The target is a phosphopantetheine-binding protein from Streptomyces: MVAHAPTVTSEMILRLIRSQIPDIFAERPLSEDADLWQAGMDSLSSVAVVVAVEEEYDVEFPDELLTREVFSSAAAISAAVRGLVD

The starting binder is a nanobody (VHH) of 123 residues: QVQLVESGGGLVQAGGSLRLSCTASGRTSGIDIMAWFRQAPGKERDRVSAINIYDGTTWYHDSVKGRFTISRDNAKNTVYLQMNSLKPEDTAVYYCAATELIGAETESKYKYWGQGTQVTVSS

Residues are numbered sequentially along each chain, without an antibody numbering scheme. All structures here are predicted, and every effect is computed from the modelled interface rather than measured.

The site spans helices and loops of the target, with Ser43 and Leu44 in one part, the charged Asp63 and Arg68 in another, and a largely hydrophobic patch around Trp37, Leu66 and Phe71. The starting nanobody meets the Ser43 region with CDR2, and the patch and Asp63 with CDR3. All three CDRs reach target Arg68. Each variant adds a mutation to the running best, initially the starting design, and is compared with it.

## Variant 1: T99S

Binder Thr99, in CDR3, has no steady contact with the target, and T99S removes its methyl group while keeping the hydroxyl. The mutation is expected to enhance affinity and is carried forward. Ser99 makes no steady contact either, so the contacts do not explain the gain.

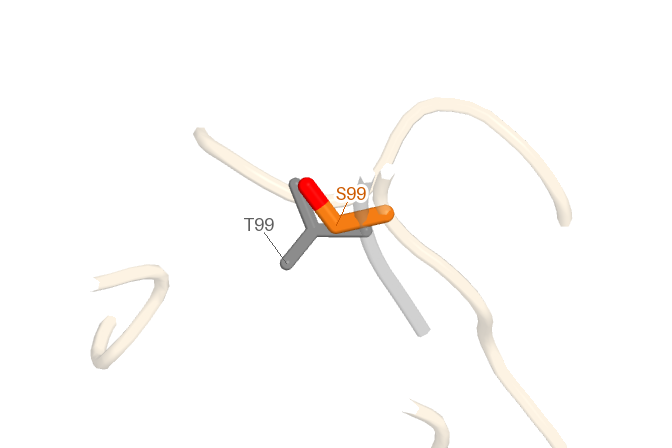
T99S, with the old side chain gray and the new one orange; target residues, blue in other close-ups, are too distant to be drawn. Only one of the repeated predictions is pictured each time, with dashes for its possible hydrogen bonds; a bond that most other predictions lack is treated as absent in the text.

## Variant 2: T57I

In CDR2, Thr57 rests against target Leu44. T57I replaces it with a larger, nonpolar residue that is also β-branched. This is predicted to stabilize the complex greatly, and the variant becomes the running best. Ile57 stays against Leu44 and also reaches target Asp42. The likely benefit is fuller burial of the leucine by a hydrocarbon side chain with no hydroxyl to desolvate.

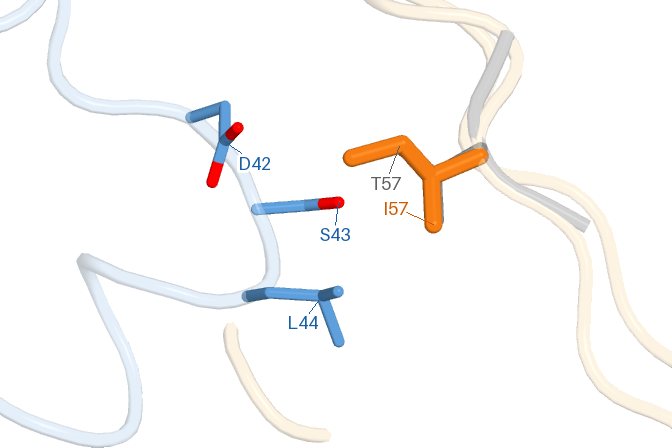
T57I beside target Asp42, Ser43 and Leu44.

## Variant 3: I102V

Ile102 of CDR3 sits among target Trp37, Leu66, Thr67, Arg68 and Phe71, and its backbone hydrogen-bonds to that of Leu66. I102V shortens it by one carbon. Predicted affinity falls sharply, so isoleucine stays.

Val102 keeps the backbone bond but no longer reaches Trp37 or Phe71, which probably accounts for much of the loss. The surroundings shift too. Binder Leu101 and Glu105 gain contacts with target Leu66 and Val47, respectively, while binder Asp32 loses its salt bridge to Arg68 and binder Lys109 its packing against target Asp63.

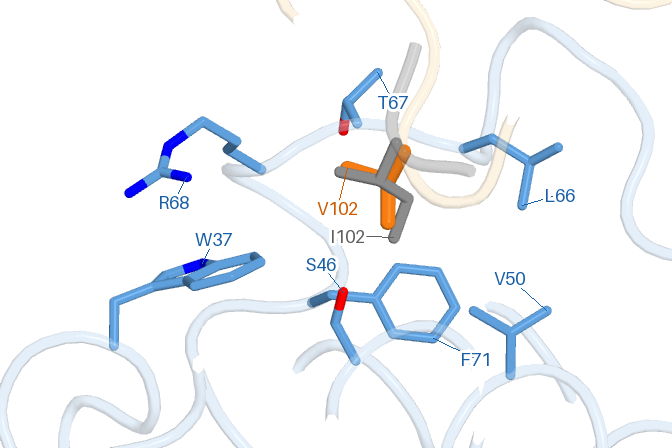
I102V among target Trp37, Leu66, Thr67, Arg68 and Phe71.

## Variant 4: G103I

The next CDR3 residue, Gly103, only grazes target Val47. G103I gives it a branched aliphatic side chain. The complex is predicted to be more stable, and the mutation joins T99S and T57I in the running best. Ile103 lies against target Val47 and Val50, about a helical turn apart, and appears to cover a nonpolar surface that glycine leaves open.

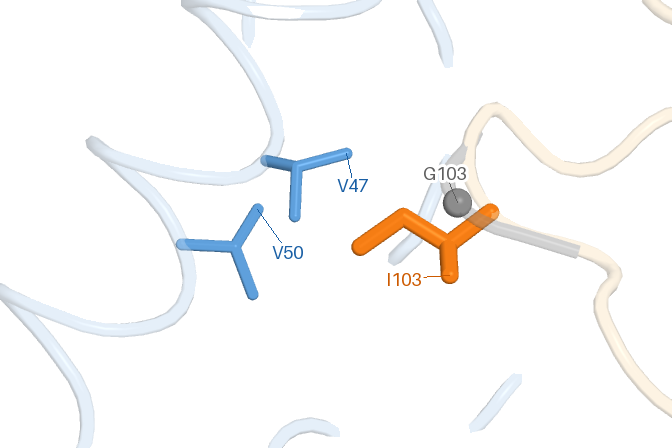
G103I with target Val47 and Val50.

## Variant 5: D55T

Asp55 in CDR2 hydrogen-bonds to both the backbone and the side chain of target Ser43, while lying near the like charge of target Asp42. D55T substitutes a neutral, branched residue. A large reduction in affinity is expected, and the mutation is dropped. The variant has no reliably predicted pose, so its contacts are unknown. One inference is that the bonds to Ser43 are worth more than any relief of repulsion.

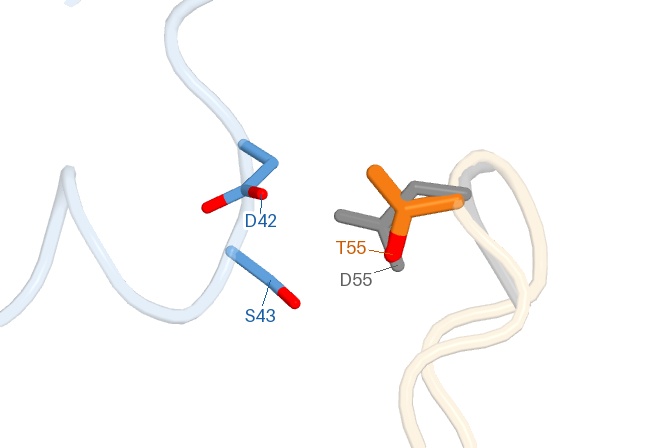
D55T, laid onto the earlier design's pose, near target Asp42 and Ser43.

## Variant 6: I102F

I102F puts an aromatic ring where binder Ile102 meets the target patch around Trp37, Leu66 and Phe71. It is predicted to destabilize the complex and is not kept. Phe102 retains the backbone bond and most of the neighbours, adding target Ser46 and Val50 but losing Arg68. Binder Asp32, Asp55 and Ile103 gain packing against target Arg68, Asp42 and Leu66, respectively. These additions do not account for a loss; the flat ring may simply fit the patch less well.

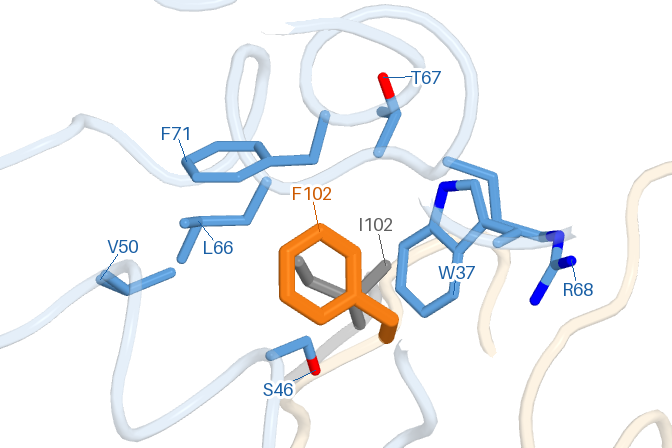
I102F among target Trp37, Ser46, Val50, Leu66, Arg68 and Phe71.

## Variant 7: D32V

Asp32 of CDR1 forms a salt bridge with target Arg68 in the starting design, but only brushes it in the running best. D32V exchanges the carboxylate for a small hydrophobic group. Expected affinity is about the same, and Asp32 is retained. Val32 lies against Arg68, and binder Asp55 gains contact with target Asp42. The charge at position 32 therefore seems to contribute little in this background.

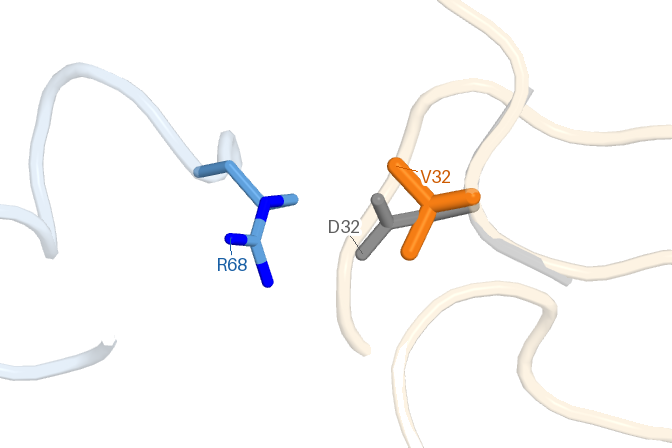
D32V next to target Arg68.

## Variant 8: L101M

Leu101 in CDR3 leans on target Asp63, and L101M makes the side chain longer and more flexible. The predicted stability of the complex hardly changes, leaving the running best as it is. Met101 touches target Leu66 as well as Asp63, but the added contact may be too marginal to repay the ordering of a flexible chain.

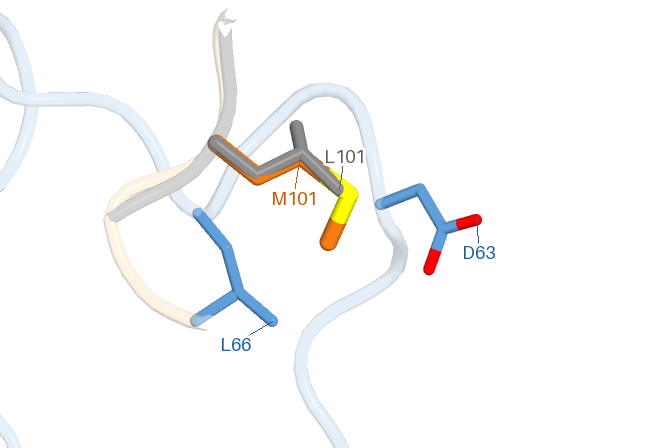
L101M with target Asp63 and Leu66.

## Variant 9: D55N

D55N replaces binder Asp55, the hydrogen-bonding partner of target Ser43, with a neutral amide of nearly the same shape. The mutation is predicted to destabilize the complex severely and is discarded. As with threonine, the nanobody cannot be placed with confidence. Since size is preserved here, the carboxylate itself probably matters: both its oxygens accept hydrogen bonds, whereas asparagine swaps one for a donor.

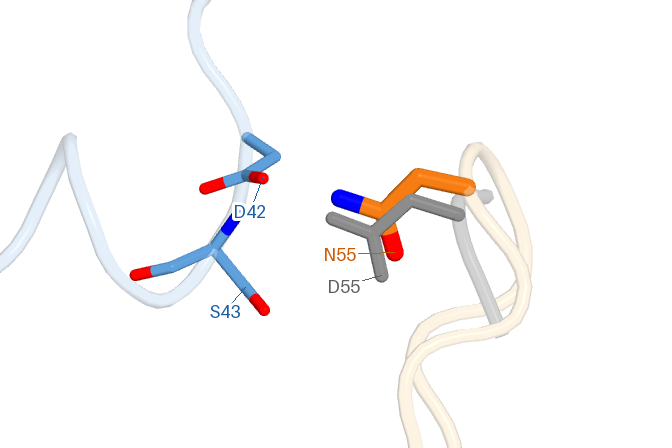
D55N near target Asp42 and Ser43.

## Variant 10: M34V

Met34 of CDR1 makes no persistent contact with the target. M34V introduces a shorter, branched residue. No appreciable change in affinity is expected, and methionine remains. Val34 also stays out of the interface, and a new contact between binder Asp55 and target Asp42 brings no evident benefit.

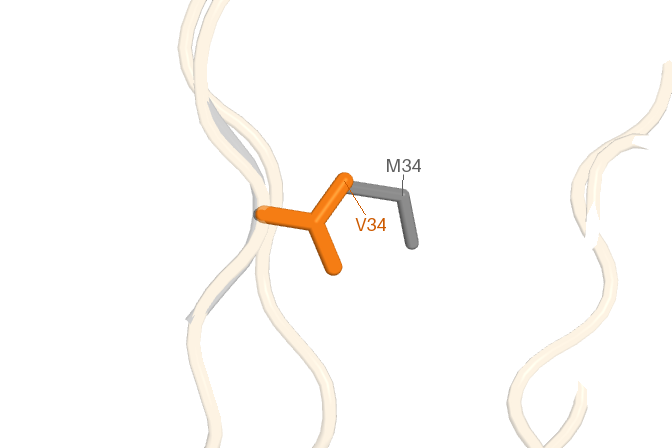
M34V, with no target residue close enough to be drawn.

## Variant 11: I102N

With I102N, a polar amide of similar size replaces the binder isoleucine seated against target Trp37, Leu66, Thr67, Arg68 and Phe71. This is expected to reduce affinity greatly, so the running best stands. Asn102 preserves the backbone bond to Leu66 but packs only against Thr67. That bond is apparently insufficient without a nonpolar side chain to fill the patch.

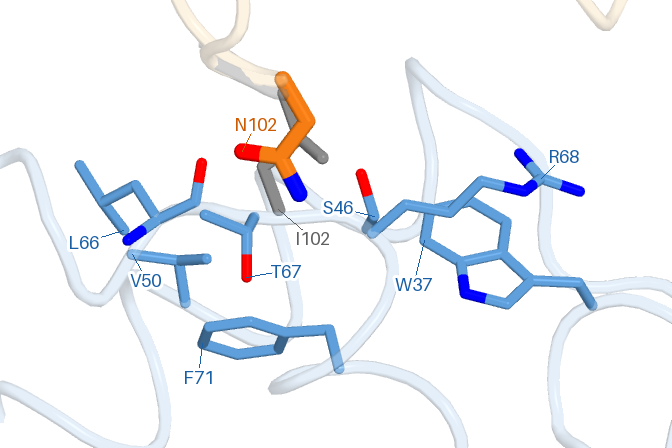
I102N among target Trp37, Leu66, Thr67, Arg68 and Phe71.

## Variant 12: Y54S

Tyr54 in CDR2 lies against target Arg68. Y54S removes the ring and leaves a small side chain with a hydroxyl. The modelled complex is destabilized, and tyrosine is kept. Ser54 hydrogen-bonds to Arg68, and binder Asn52 gains a hydrogen bond to target Ser43. Such bonds compete with water and may not replace the broad contact that a ring offers arginine.

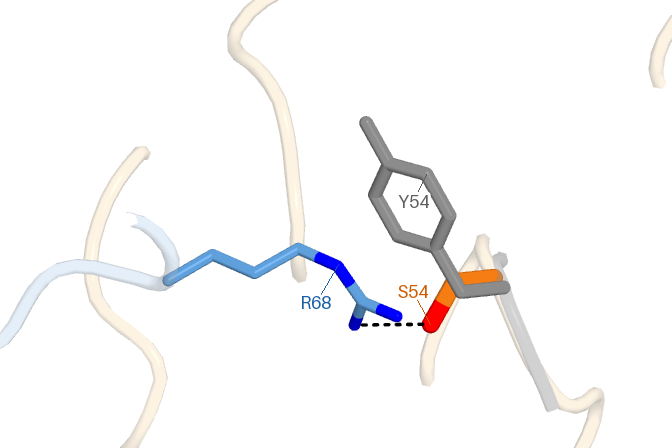
Y54S beside target Arg68.

## Variant 13: N52L

Asn52, also in CDR2, touches target Ser43. N52L turns it into a hydrophobic residue of comparable size. The prediction is a much less stable complex, and the mutation is set aside. Leu52 still touches Ser43, so the contacts alone give no explanation. Possibly leucine is poorly suited to the polar surroundings in which binder Asp55 bonds to the same serine.

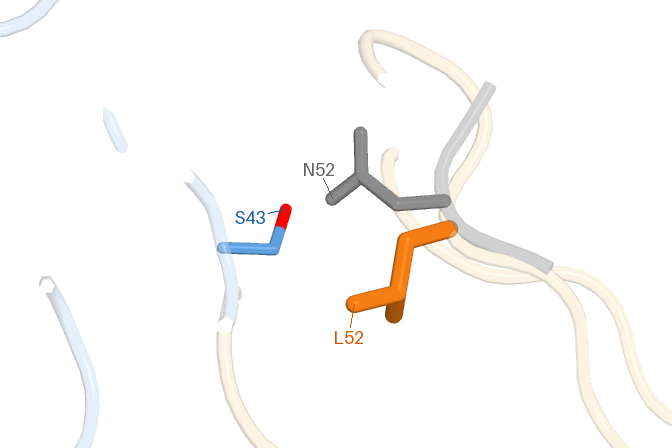
N52L beside target Ser43.

## Variant 14: I102W

I102W places the largest aromatic side chain where binder Ile102 contacts target Trp37, Phe71 and their neighbours. Affinity is expected to drop steeply, and the variant is not carried forward. No dependable pose emerges, so new contacts cannot be assigned. Given the milder loss with phenylalanine, the indole is plausibly too bulky for the space.

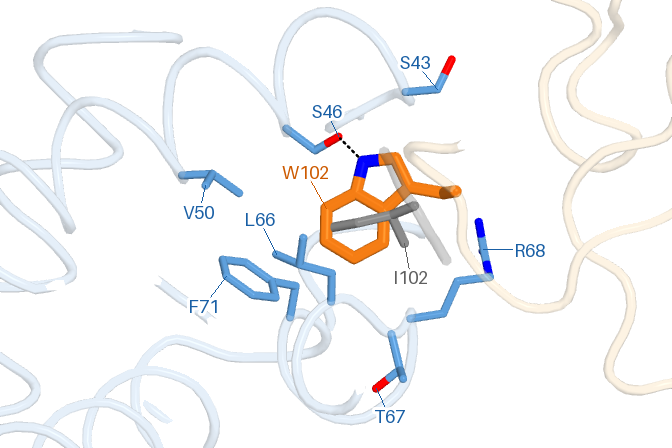
I102W with target Ser43, Ser46, Val50, Leu66, Thr67, Arg68 and Phe71.

## Variant 15: Y54D

Y54D trades the ring of binder Tyr54, which rests on target Arg68, for a negative charge. The mutation is expected to reduce affinity and is not adopted. Asp54 does touch Arg68 and forms a salt bridge with it, while binder Asn52 again hydrogen-bonds to target Ser43. As with serine, polar pairing seems a poor substitute for the ring, perhaps because of the cost of desolvation.

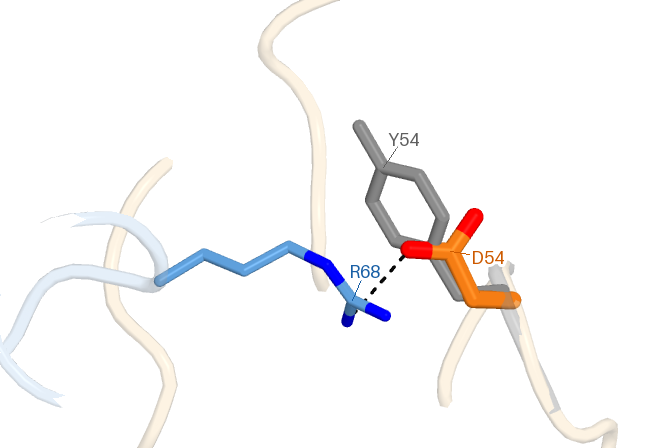
Y54D next to target Arg68.

## Variant 16: I53W

Ile53 belongs to CDR2 but has no lasting contact with the target. I53W enlarges it considerably. The complex is predicted to be about as stable as before, and Ile53 stays. Trp53 finds no steady partner either, which suggests that this side chain points away from the interface.

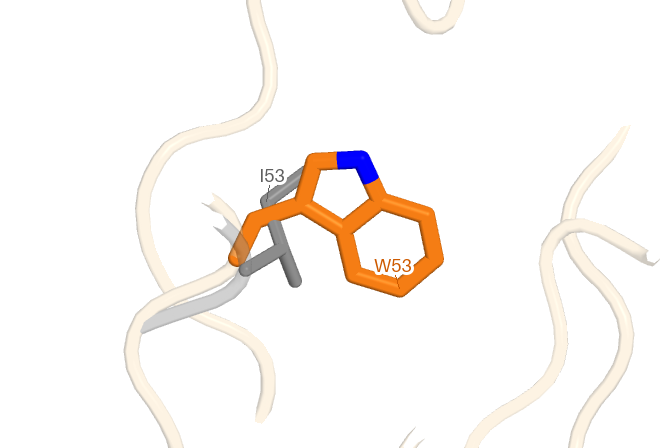
I53W, with no target residue near enough to appear.

## Variant 17: L101N

L101N puts an amide in place of binder Leu101, which contacts target Asp63. Predicted affinity is essentially unchanged, and leucine is retained. Asn101 touches target Asp63 and Leu66 and hydrogen-bonds to the backbone of each. These bonds may only compensate for those the amide gives up with water. Together with the methionine variant, this points to a tolerant position.

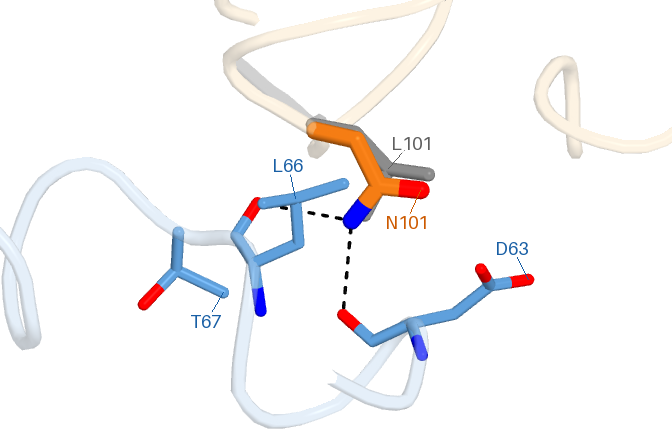
L101N with target Asp63, Leu66 and Thr67.

## Variant 18: Y54H

Y54H replaces the phenol of binder Tyr54, lying against target Arg68, with a smaller imidazole. The mutation is predicted to be neutral for the stability of the complex, so Tyr54 remains. His54 keeps the packing against Arg68, which binder Asp32 now also contacts. Set beside the serine and aspartate variants, this suggests that a flat ring is the useful feature here.

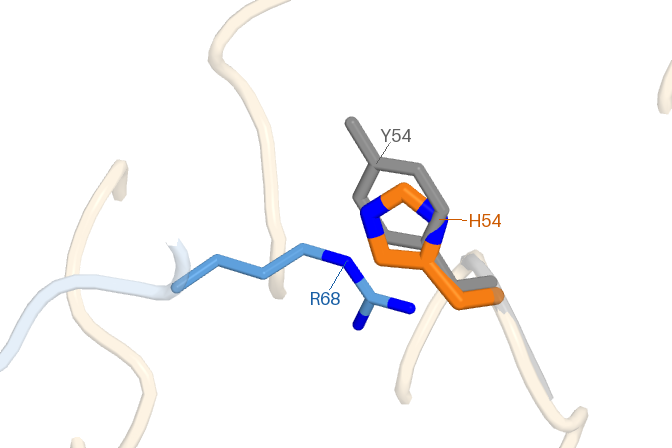
Y54H beside target Arg68.

## The final design and the target's preferences

The best design overall carries T99S, T57I and G103I: QVQLVESGGGLVQAGGSLRLSCTASGRTSGIDIMAWFRQAPGKERDRVSAINIYDGITWYHDSVKGRFTISRDNAKNTVYLQMNSLKPEDTAVYYCAASELIIAETESKYKYWGQGTQVTVSS

Its interface is predicted with confidence, and its affinity is expected to be far higher than that of the starting nanobody.

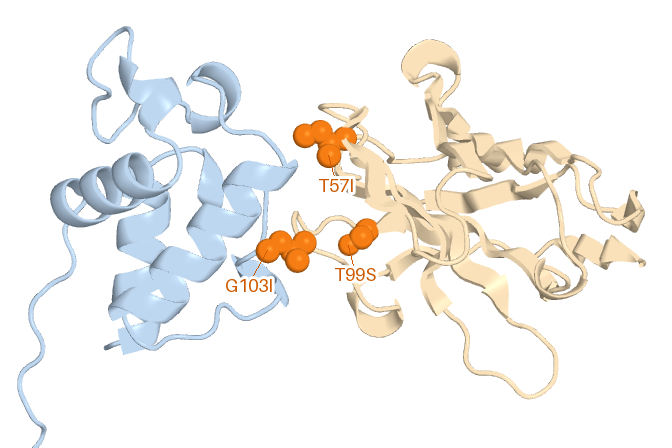
The whole final complex, with the target pale blue, the binder pale orange and the side chains changed by T99S, T57I and G103I as orange spheres.

The predictions favor a binder that covers the target's nonpolar surfaces with well-fitted aliphatic side chains. Binder Ile102 is central, filling the patch at target Trp37, Leu66 and Phe71 while pairing with the Leu66 backbone. Binder Ile103 extends the coverage to target Val47 and Val50, and binder Ile57 covers target Leu44. Serine is preferred to threonine at binder position 99, for no reason evident in the contacts.

Around this core, the predictions favor binder Asp55 and Asn52 against target Ser43, and a ring at binder position 54, either tyrosine or histidine, against target Arg68. Binder Lys109 keeps a salt bridge with target Asp63, although no variant tests its contribution. Binder positions 32, 34, 53 and 101 accept the substitutions tried without predicted gain.

The changes to avoid, by the same predictions, are a smaller, polar or aromatic residue at 102, loss of the carboxylate at 55 even though target Asp42 is close, leucine at 52, and a short polar or acidic residue in place of the ring at 54. At this site, an added hydrogen bond or salt bridge does not by itself raise modelled affinity, and the gains at the interface come from placing isoleucine where a small residue faces nonpolar target surface.